# Remodelling a nanobody interface on a *Streptomyces* polyketide cyclase/dehydrase protein

The nanobody covers a largely hydrophobic helical surface, and a more polar stretch of loop and strand beside it, on a *Streptomyces* protein of the polyketide cyclase/dehydrase superfamily. All structures and binding outcomes here are computed, not measured.

Target sequence: MRYADQPTTHREVRVAADPARVWEIVADVEAMTRWSPELERVEWCDGATGPAVGVRYAGHNRHPLNGEWRTVSEITEYAPGRMLTWCVLDVDGRFGKASEGPADRMAAWSFALSPAPEGGTLLRQSVTIGPGRSGLSAFIERTPEREEAIVAYRLDELGKGMEATLAGIKQAAEDTAAR

Starting nanobody: QVQLVESGGGSVQAGGSLRLSCAASGNISSDRVFGWFRQAPGKEREGVAALIWRFELTYYADSVKGRFTVSLDNAKNTVYLQMNSLKPEDTALYYCAARKGYLFGQPDLLKGMDYWGQGTQVTVSA

Computed backbone of the complex, before any changes:
Amino acid sequence: MRYADQPTTHREVRVAADPARVWEIVADVEAMTRWSPELERVEWCDGATGPAVGVRYAGHNRHPLNGEWRTVSEITEYAPGRMLTWCVLDVDGRFGKASEGPADRMAAWSFALSPAPEGGTLLRQSVTIGPGRSGLSAFIERTPEREEAIVAYRLDELGKGMEATLAGIKQAAEDTAAR
Amino acid sequence: QVQLVESGGGSVQAGGSLRLSCAASGNISSDRVFGWFRQAPGKEREGVAALIWRFELTYYADSVKGRFTVSLDNAKNTVYLQMNSLKPEDTALYYCAARKGYLFGQPDLLKGMDYWGQGTQVTVSA
């Protein structure tokens, strides 16, 4: 896949807890810091106090190689118990012209919940790259002949991150359900 | 853990060539970024070139572009620095270094090296 194809991948996990319980965890956007090693804090934007379509939140990130940086996300789908979708925006113009909204997003992410056939919840996390400029597109522009290999590498990297996130959510949901 | 051992240093007259080798061992993966660095007497260590193992992509400092070439031998876990058209100002202790990928969040590929070799001396006489 190329960047212009809006490459996508997903991971799934079965959670031994009811969809309502899993939803409580995944919809708690501020608790994302528990699953992301770089994300230190989440802050609602423009006076918002929780998730809804059109609401934005800022992520405050830190990494030893990269220092500190800010991400801004906008929720584009919010269906309680079923689906949460958000778009990551480059509002600071780190990779080009500043993002104005979801149409020029760097990526879109989702959690999707459904009842599992054997009981509990099937939890899927998905990511779609682009179409807006990002660190990935900037890297590709330096070496366009390697684009498909670079995209494949990034999807694998994101997939591993999703596996870790889903495992954390699964453990949290199953621990509290057992109580 | 990764161990890095440089070899191939020596003395050469200006205009000459040398090839440095960096043999990597231990927990090697294709997610590594390799760098060549040099330190001349009385100067700070500077980045010379980088190699992204997975894509076999190379980057060069302006001072060495067109003269130096990085290459990879996957079978031997060895990175090479071919140095042509050597100048006296290329005289330095040359180091091989490596780090984890993190390609898209850190645009400076020569920053944050985790592992370093011992260095190999290159001397270029006028």

Numbering is sequential along each chain, not by antibody convention. Each step makes substitutions in the current lead, initially the starting nanobody, and is judged against it.

## Step 1

For the binder carrying Ile52→Phe + Gly105→Asn, predicted association is disfavored. Originally, Ile52 in CDR2 rests against target Phe139, and the Gly105 backbone in CDR3 hydrogen-bonds to target Asn66. The larger replacements may crowd these sites, but the variant has no reliable pose to confirm this.

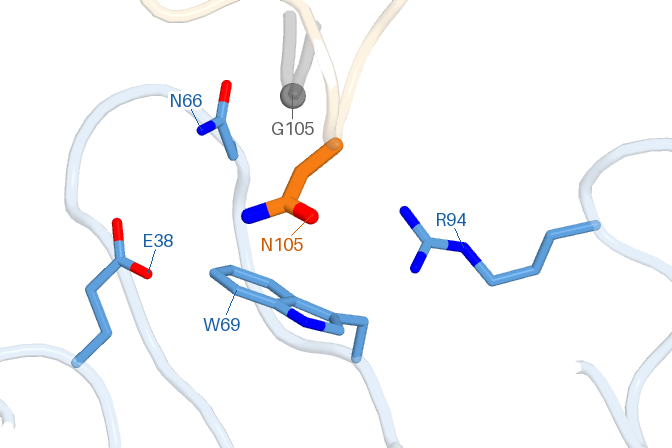
Gly105→Asn near target Asn66 and Trp69, with the old side chain gray, the new one orange and target residues blue. The close-ups each come from a single predicted structure, whose polar contacts are dashed; the description keeps to bonds found in a majority of the models.

## Step 2

After Tyr102→Gln + Phe104→Ile, the binder is expected to bind far more loosely. In CDR3, Tyr102 hydrogen-bonds to target Glu38 and lies against His63, Leu65 and Asn66, while Phe104 contacts target Leu136, Phe139, Ile150, Tyr153 and Arg154. Removing both rings plausibly sacrifices much packing, although the new pose is uncertain.

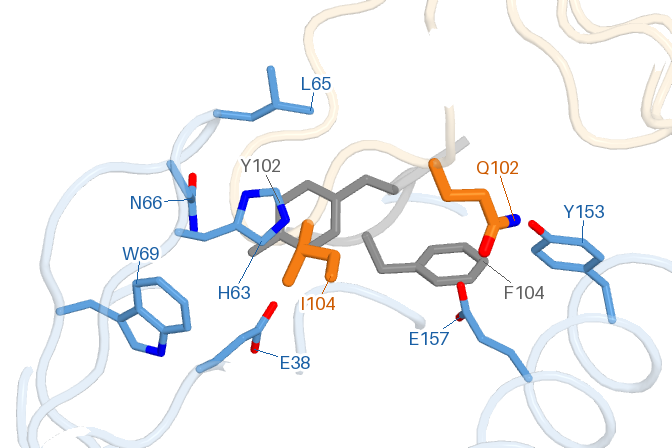
Tyr102→Gln + Phe104→Ile laid onto the earlier pose, near target Glu38, Asn66 and Tyr153.

## Step 3

Asp31→Leu + Tyr59→Arg is a predicted loss for binding. Asp31 in CDR1 rests on target Tyr153, and Tyr59 in CDR2 grazes target Arg142. Facing arginines could repel, but no dependable pose supports that inference.

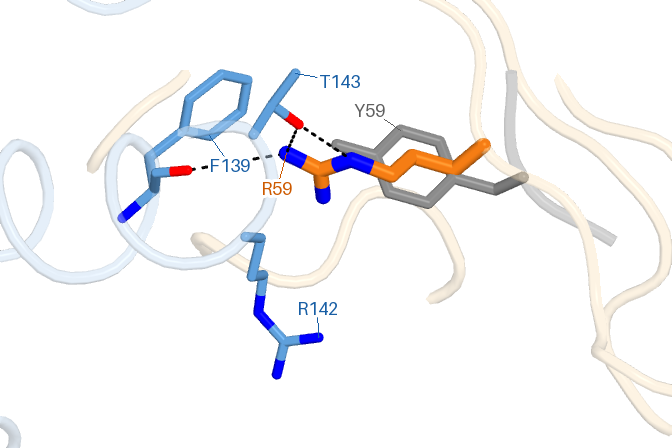
Tyr59→Arg near target Phe139, Arg142 and Thr143.

## Step 4

With Asp31→Tyr + Leu57→Met + Gln106→Phe + Lys111→Ile, the binder's hold is expected to loosen greatly. In the lead, Leu57 contacts target Phe139 and Thr143, and Gln106 hydrogen-bonds to the target's Leu65 backbone, which a phenylalanine side chain cannot do. The variant's pose is unresolved, leaving the cause open.

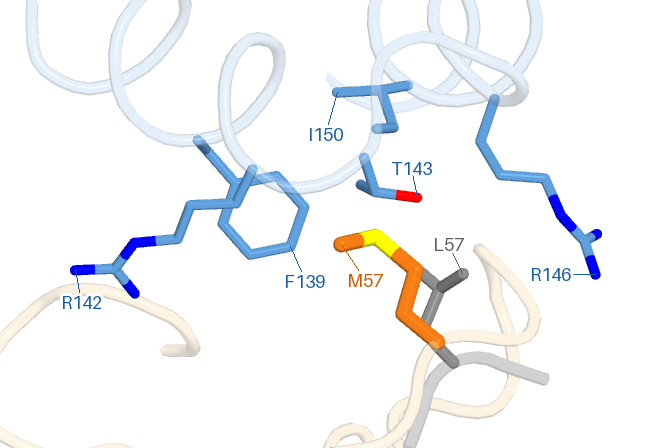
Leu57→Met laid onto the earlier pose, near target Phe139, Thr143 and Ile150.

## Step 5

For the binder carrying Asp31→Trp + Lys111→Met, modelled association is strongly disfavored, again without a reliable pose. Lys111 in CDR3 only brushes target Leu65. Three losing variants now replace Asp31 with something larger and less polar, though never alone.

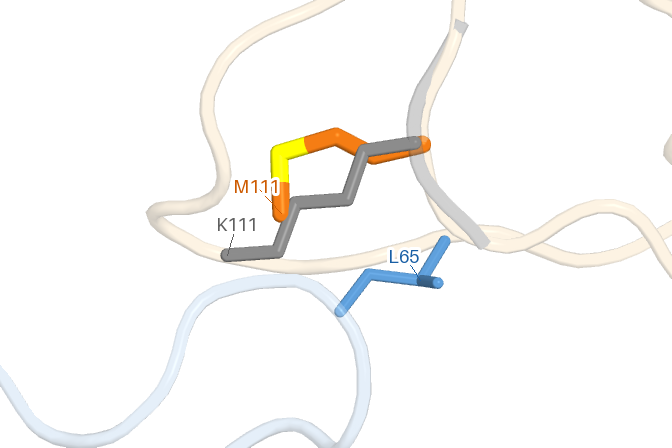
Lys111→Met laid onto the earlier pose, near target Leu65.

## Step 6

After Phe55→Leu + Tyr102→Ile + Gly105→His + Pro107→Leu, the binder is predicted to bind more tightly, and this variant becomes the current lead. The pose shifts. Leu55 preserves phenylalanine's backbone hydrogen bond to target Arg146 and its packing on Ala149, Ile150 and Tyr153. Ile102 leaves the target's Leu65 region for Phe139 and Tyr153, a surface suited to an aliphatic side chain.

His105 exchanges the bond to target Asn66 for packing on Trp69 and a backbone bond to Arg94. Leu107 reaches target Phe95 and forms a backbone bond to Arg142. Elsewhere, binder Arg54 gains a salt bridge to target Asp156, while binder Leu103 leaves the helices. No single substitution can take the credit.

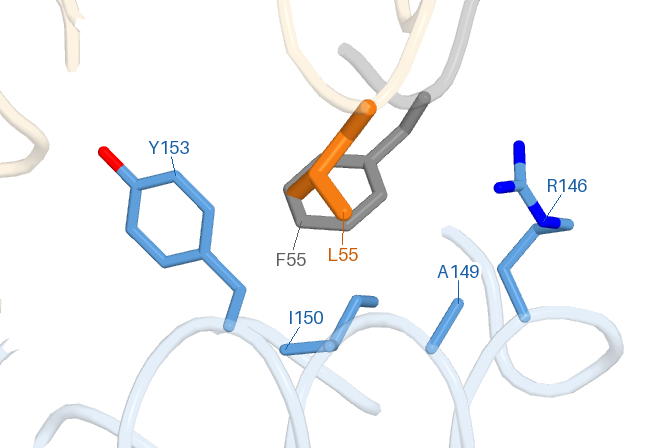
Phe55→Leu near target Arg146, Ala149, Ile150 and Tyr153.

## Step 7

Arg54→Ser + Leu109→Pro amounts to a computed loss for binding. Serine gives up the salt bridge to target Asp156 and most contact with Tyr153, while proline loses leucine's packing on target Phe139 and Arg142. These losses apparently outweigh any relief from removing a positive charge near target Lys160.

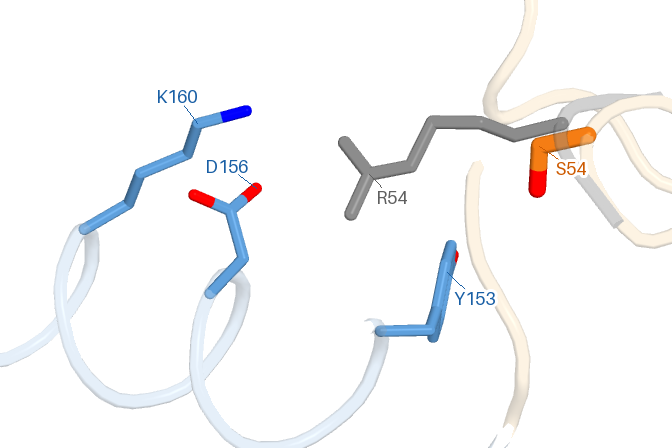
Arg54→Ser near target Tyr153, Asp156 and Lys160.

## Step 8

Provided Glu56→Asp + Leu109→Pro is present, the binder's hold is predicted to loosen. Either acid only skims target Arg146, whereas proline again forfeits packing on target Phe139. Position 109 is the likelier cause, through lost contact or a constrained CDR3 backbone.

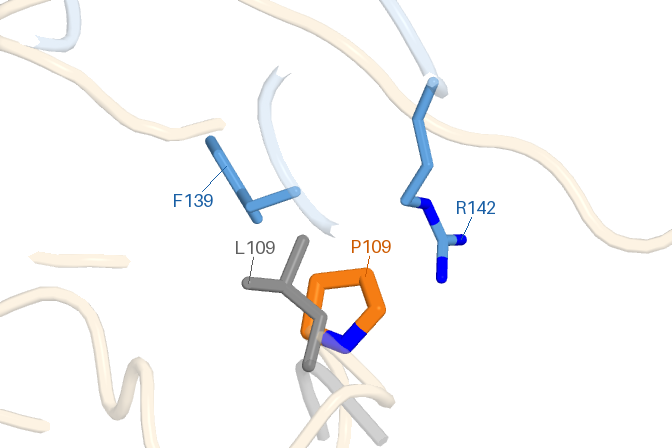
Leu109→Pro near target Phe139 and Arg142.

## Step 9

For the binder carrying Leu57→Phe + Tyr59→Thr + His105→Gln + Met113→Pro, predicted association is heavily disfavored. In the lead, Leu57 contacts target Arg146 and Ile150, while Tyr59 lies on target Phe139 and Arg142 and hydrogen-bonds to Thr143. Removing the rings at 59 and 105 could weaken both patches, but no trustworthy pose emerges.

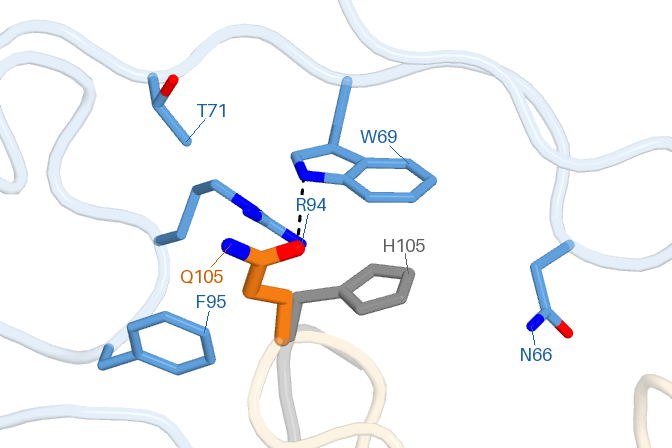
His105→Gln near target Trp69, Arg94 and Phe95.

## Step 10

After Arg54→Lys + Leu57→Pro, the binder is predicted to bind much more loosely, and cannot be placed reliably. Lysine retains the charge but lacks the flat guanidinium group of arginine, the residue that spans target Tyr153 and Asp156. Proline may also distort CDR2.

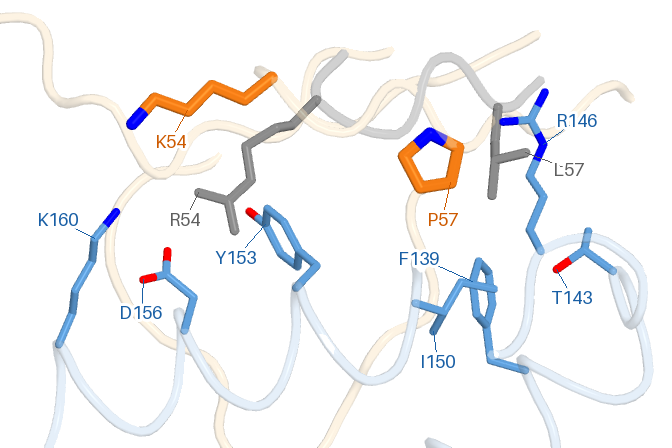
Arg54→Lys + Leu57→Pro near target Ile150, Tyr153 and Asp156.

## Step 11

Leu107→Phe + Gly112→Asn registers as a predicted loss. Phe107 trades contact with target Phe95 and the backbone bond to Arg142 for packing on Ala138 and Arg142. Asn112, like glycine, hydrogen-bonds to target Asn66. Binder Asp31 gains a salt bridge to target Lys160, while Ile102 loses its backbone bond to target Tyr153. These mixed changes do not clearly explain the decline.

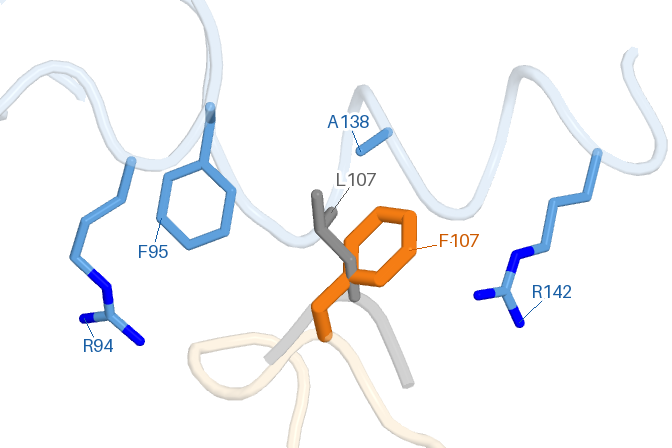
Leu107→Phe near target Phe95, Ala138 and Arg142.

## Step 12

With Leu55→Val + His105→Ser + Leu107→Val + Gly112→Asn, the binder's hold is expected to loosen sharply. Three packing side chains shrink together, plausibly withdrawing from target Ile150, Trp69 and Phe95, although the pose is too uncertain to tell.

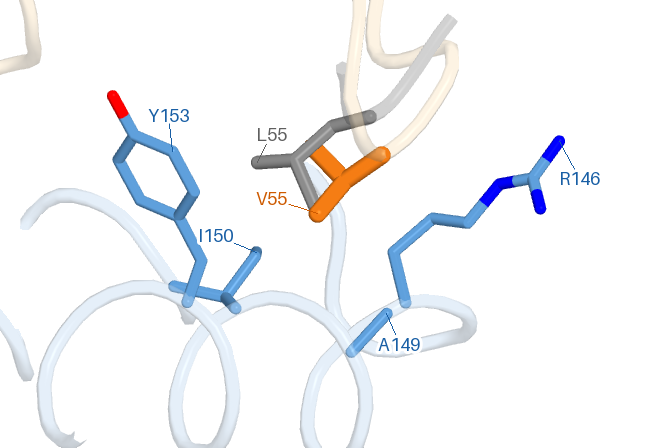
Leu55→Val near target Ala149, Ile150 and Tyr153.

## Step 13

For the binder carrying Leu103→Asn + Met113→Phe, predicted association is favored, and both substitutions enter the current lead. Leu103 hardly reaches target Asn66, whereas Asn103 packs and hydrogen-bonds there, amide to amide. Position 113 remains marginal to target Leu65, so asparagine offers the more visible explanation, though it is not isolated.

Binder Gln106 also gains contact with target Asn66 and a bond to the Glu68 backbone, and binder Asp31 pairs with target Lys160. Binder Leu107 moves from target Phe95 to Gly135, Ala138 and Phe139, while the hydrogen bonds of Tyr59 and Ile102 to the target lapse.

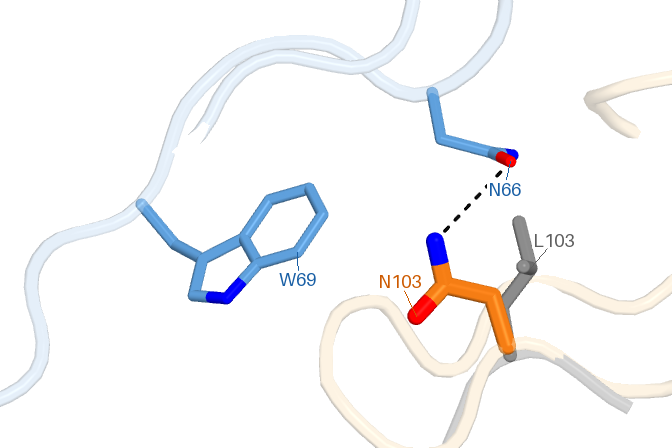
Leu103→Asn near target Asn66 and Trp69.

## Step 14

After Leu55→Ile + Glu56→Asp + Leu57→Ile + Gln106→Leu, the binder is expected to bind about as before, and the lead stands. Positions 55 and 56 keep their contacts, while Ile57 retains target Arg146 and Ile150 but loses Phe139 and Thr143. Leu106 surrenders hydrogen bonds to target Glu68 and Arg94 yet packs on Asn66, Gly67 and Trp69. Binder Asn103 loses its bond too, suggesting that packing can offset polar contacts here.

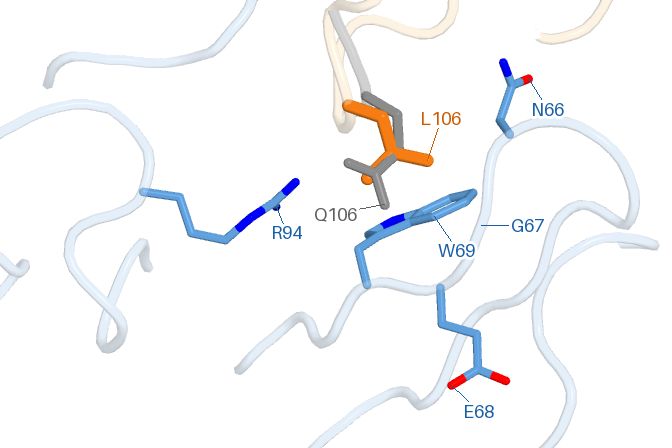
Gln106→Leu near target Asn66, Gly67, Glu68, Trp69 and Arg94.

## Step 15

Ile52→Phe + Arg54→His + Tyr59→Asp + His105→Met is a large predicted loss. Phe52 moves from target Phe139 to Tyr153, and His54 lacks the salt bridge to Asp156. Asp59 pairs with target Arg142 but abandons tyrosine's packing, while Met105 keeps histidine's contacts. The new ion pair apparently cannot repay these losses, or that of binder Asp31's bridge to target Lys160.

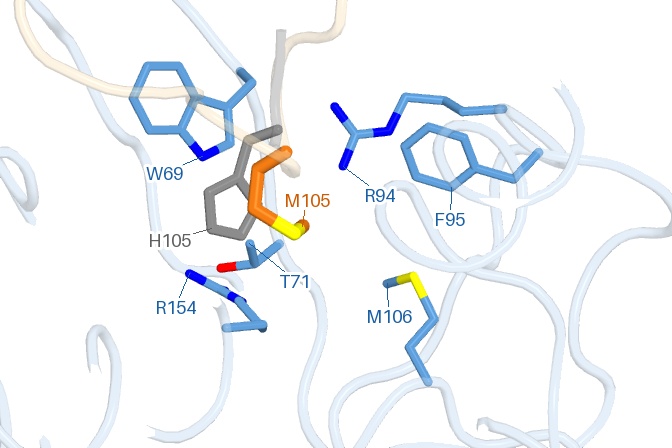
His105→Met near target Trp69, Arg94 and Phe95.

## Step 16

Given Phe104→Val + His105→Tyr + Leu107→Met + Phe113→Tyr, the binder's modelled hold loosens greatly. CDR3 rearranges: Val104 only grazes target Phe139 and Tyr153, and Tyr105 leaves Trp69 for much of the vacated site. Met107 swings to target Leu65 and Asn66, Tyr113 makes no stable contact, and Ile102 loses its packing. Valine seems too small to anchor the loop.

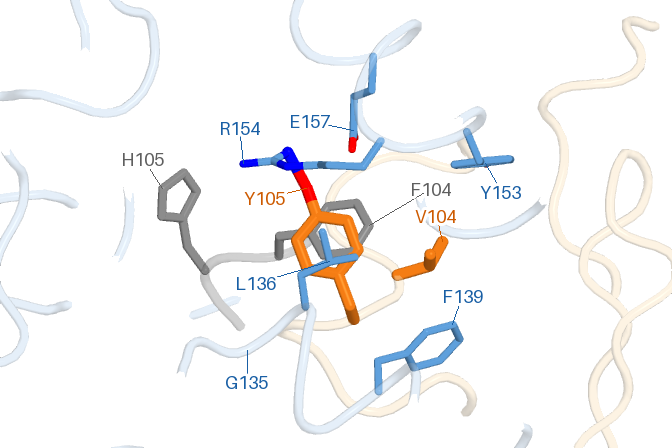
Phe104→Val + His105→Tyr near target Leu136, Phe139 and Arg154, with the old binder laid onto the new pose.

## Step 17

For the binder carrying Leu57→Ile + Phe104→Tyr + His105→Arg + Leu107→Phe, computed association is disfavored. Ile57 loses target Phe139, and Tyr104 gains a hydrogen bond to target Glu157 but leaves Tyr153. Arg105 preserves histidine's contacts, while Phe107 shifts from target Gly135 toward Arg142. Binder Gln106 detaches from target Asn66, Glu68 and Trp69, perhaps because its bulkier neighbors displace it.

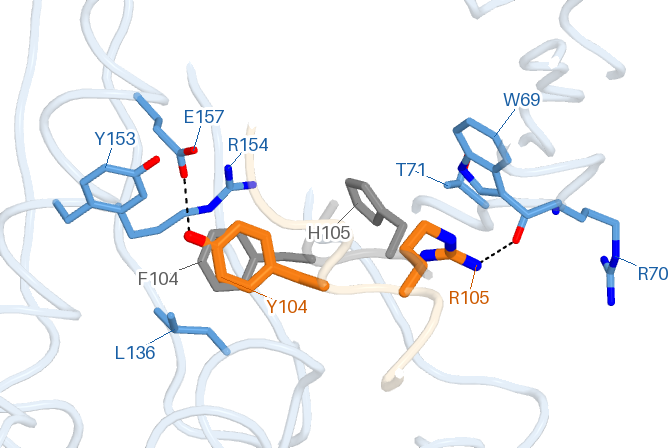
Phe104→Tyr + His105→Arg near target Trp69, Tyr153 and Glu157.

## What the target asks of a binder

The best design comes from step 13 and carries Phe55→Leu + Tyr102→Ile + Leu103→Asn + Gly105→His + Pro107→Leu + Met113→Phe. It is predicted to bind far better than the start, with moderate confidence in its interface.

Final nanobody: QVQLVESGGGSVQAGGSLRLSCAASGNISSDRVFGWFRQAPGKEREGVAALIWRLELTYYADSVKGRFTVSLDNAKNTVYLQMNSLKPEDTALYYCAARKGINFHQLDLLKGFDYWGQGTQVTVSA

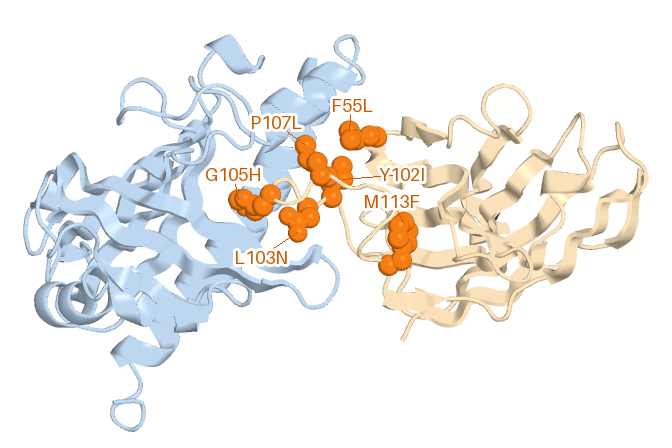
The final complex, with the target pale blue, the binder pale orange and side chains that differ from the start as orange spheres.

The predictions favor hydrophobic coverage of target Phe139, Ile150, Tyr153 and their neighbors. Binder Phe104 and Tyr59 supply rings, with aliphatic side chains at 52, 55, 57, 102, 107 and 109. At the charged rim, they favor binder Asp31 opposite target Lys160 and Arg54 opposite Asp156. Along the target's Asn66–Trp69 strand, they favor a small amide at binder position 103, histidine at 105, and glutamine or possibly leucine at 106.

They argue against proline at binder positions 57 and 109, phenylalanine at 52 or 107, hydrophobic replacements at 31, and giving up Arg54, Tyr59 or Phe104. Because every step combines substitutions, these preferences remain inferences.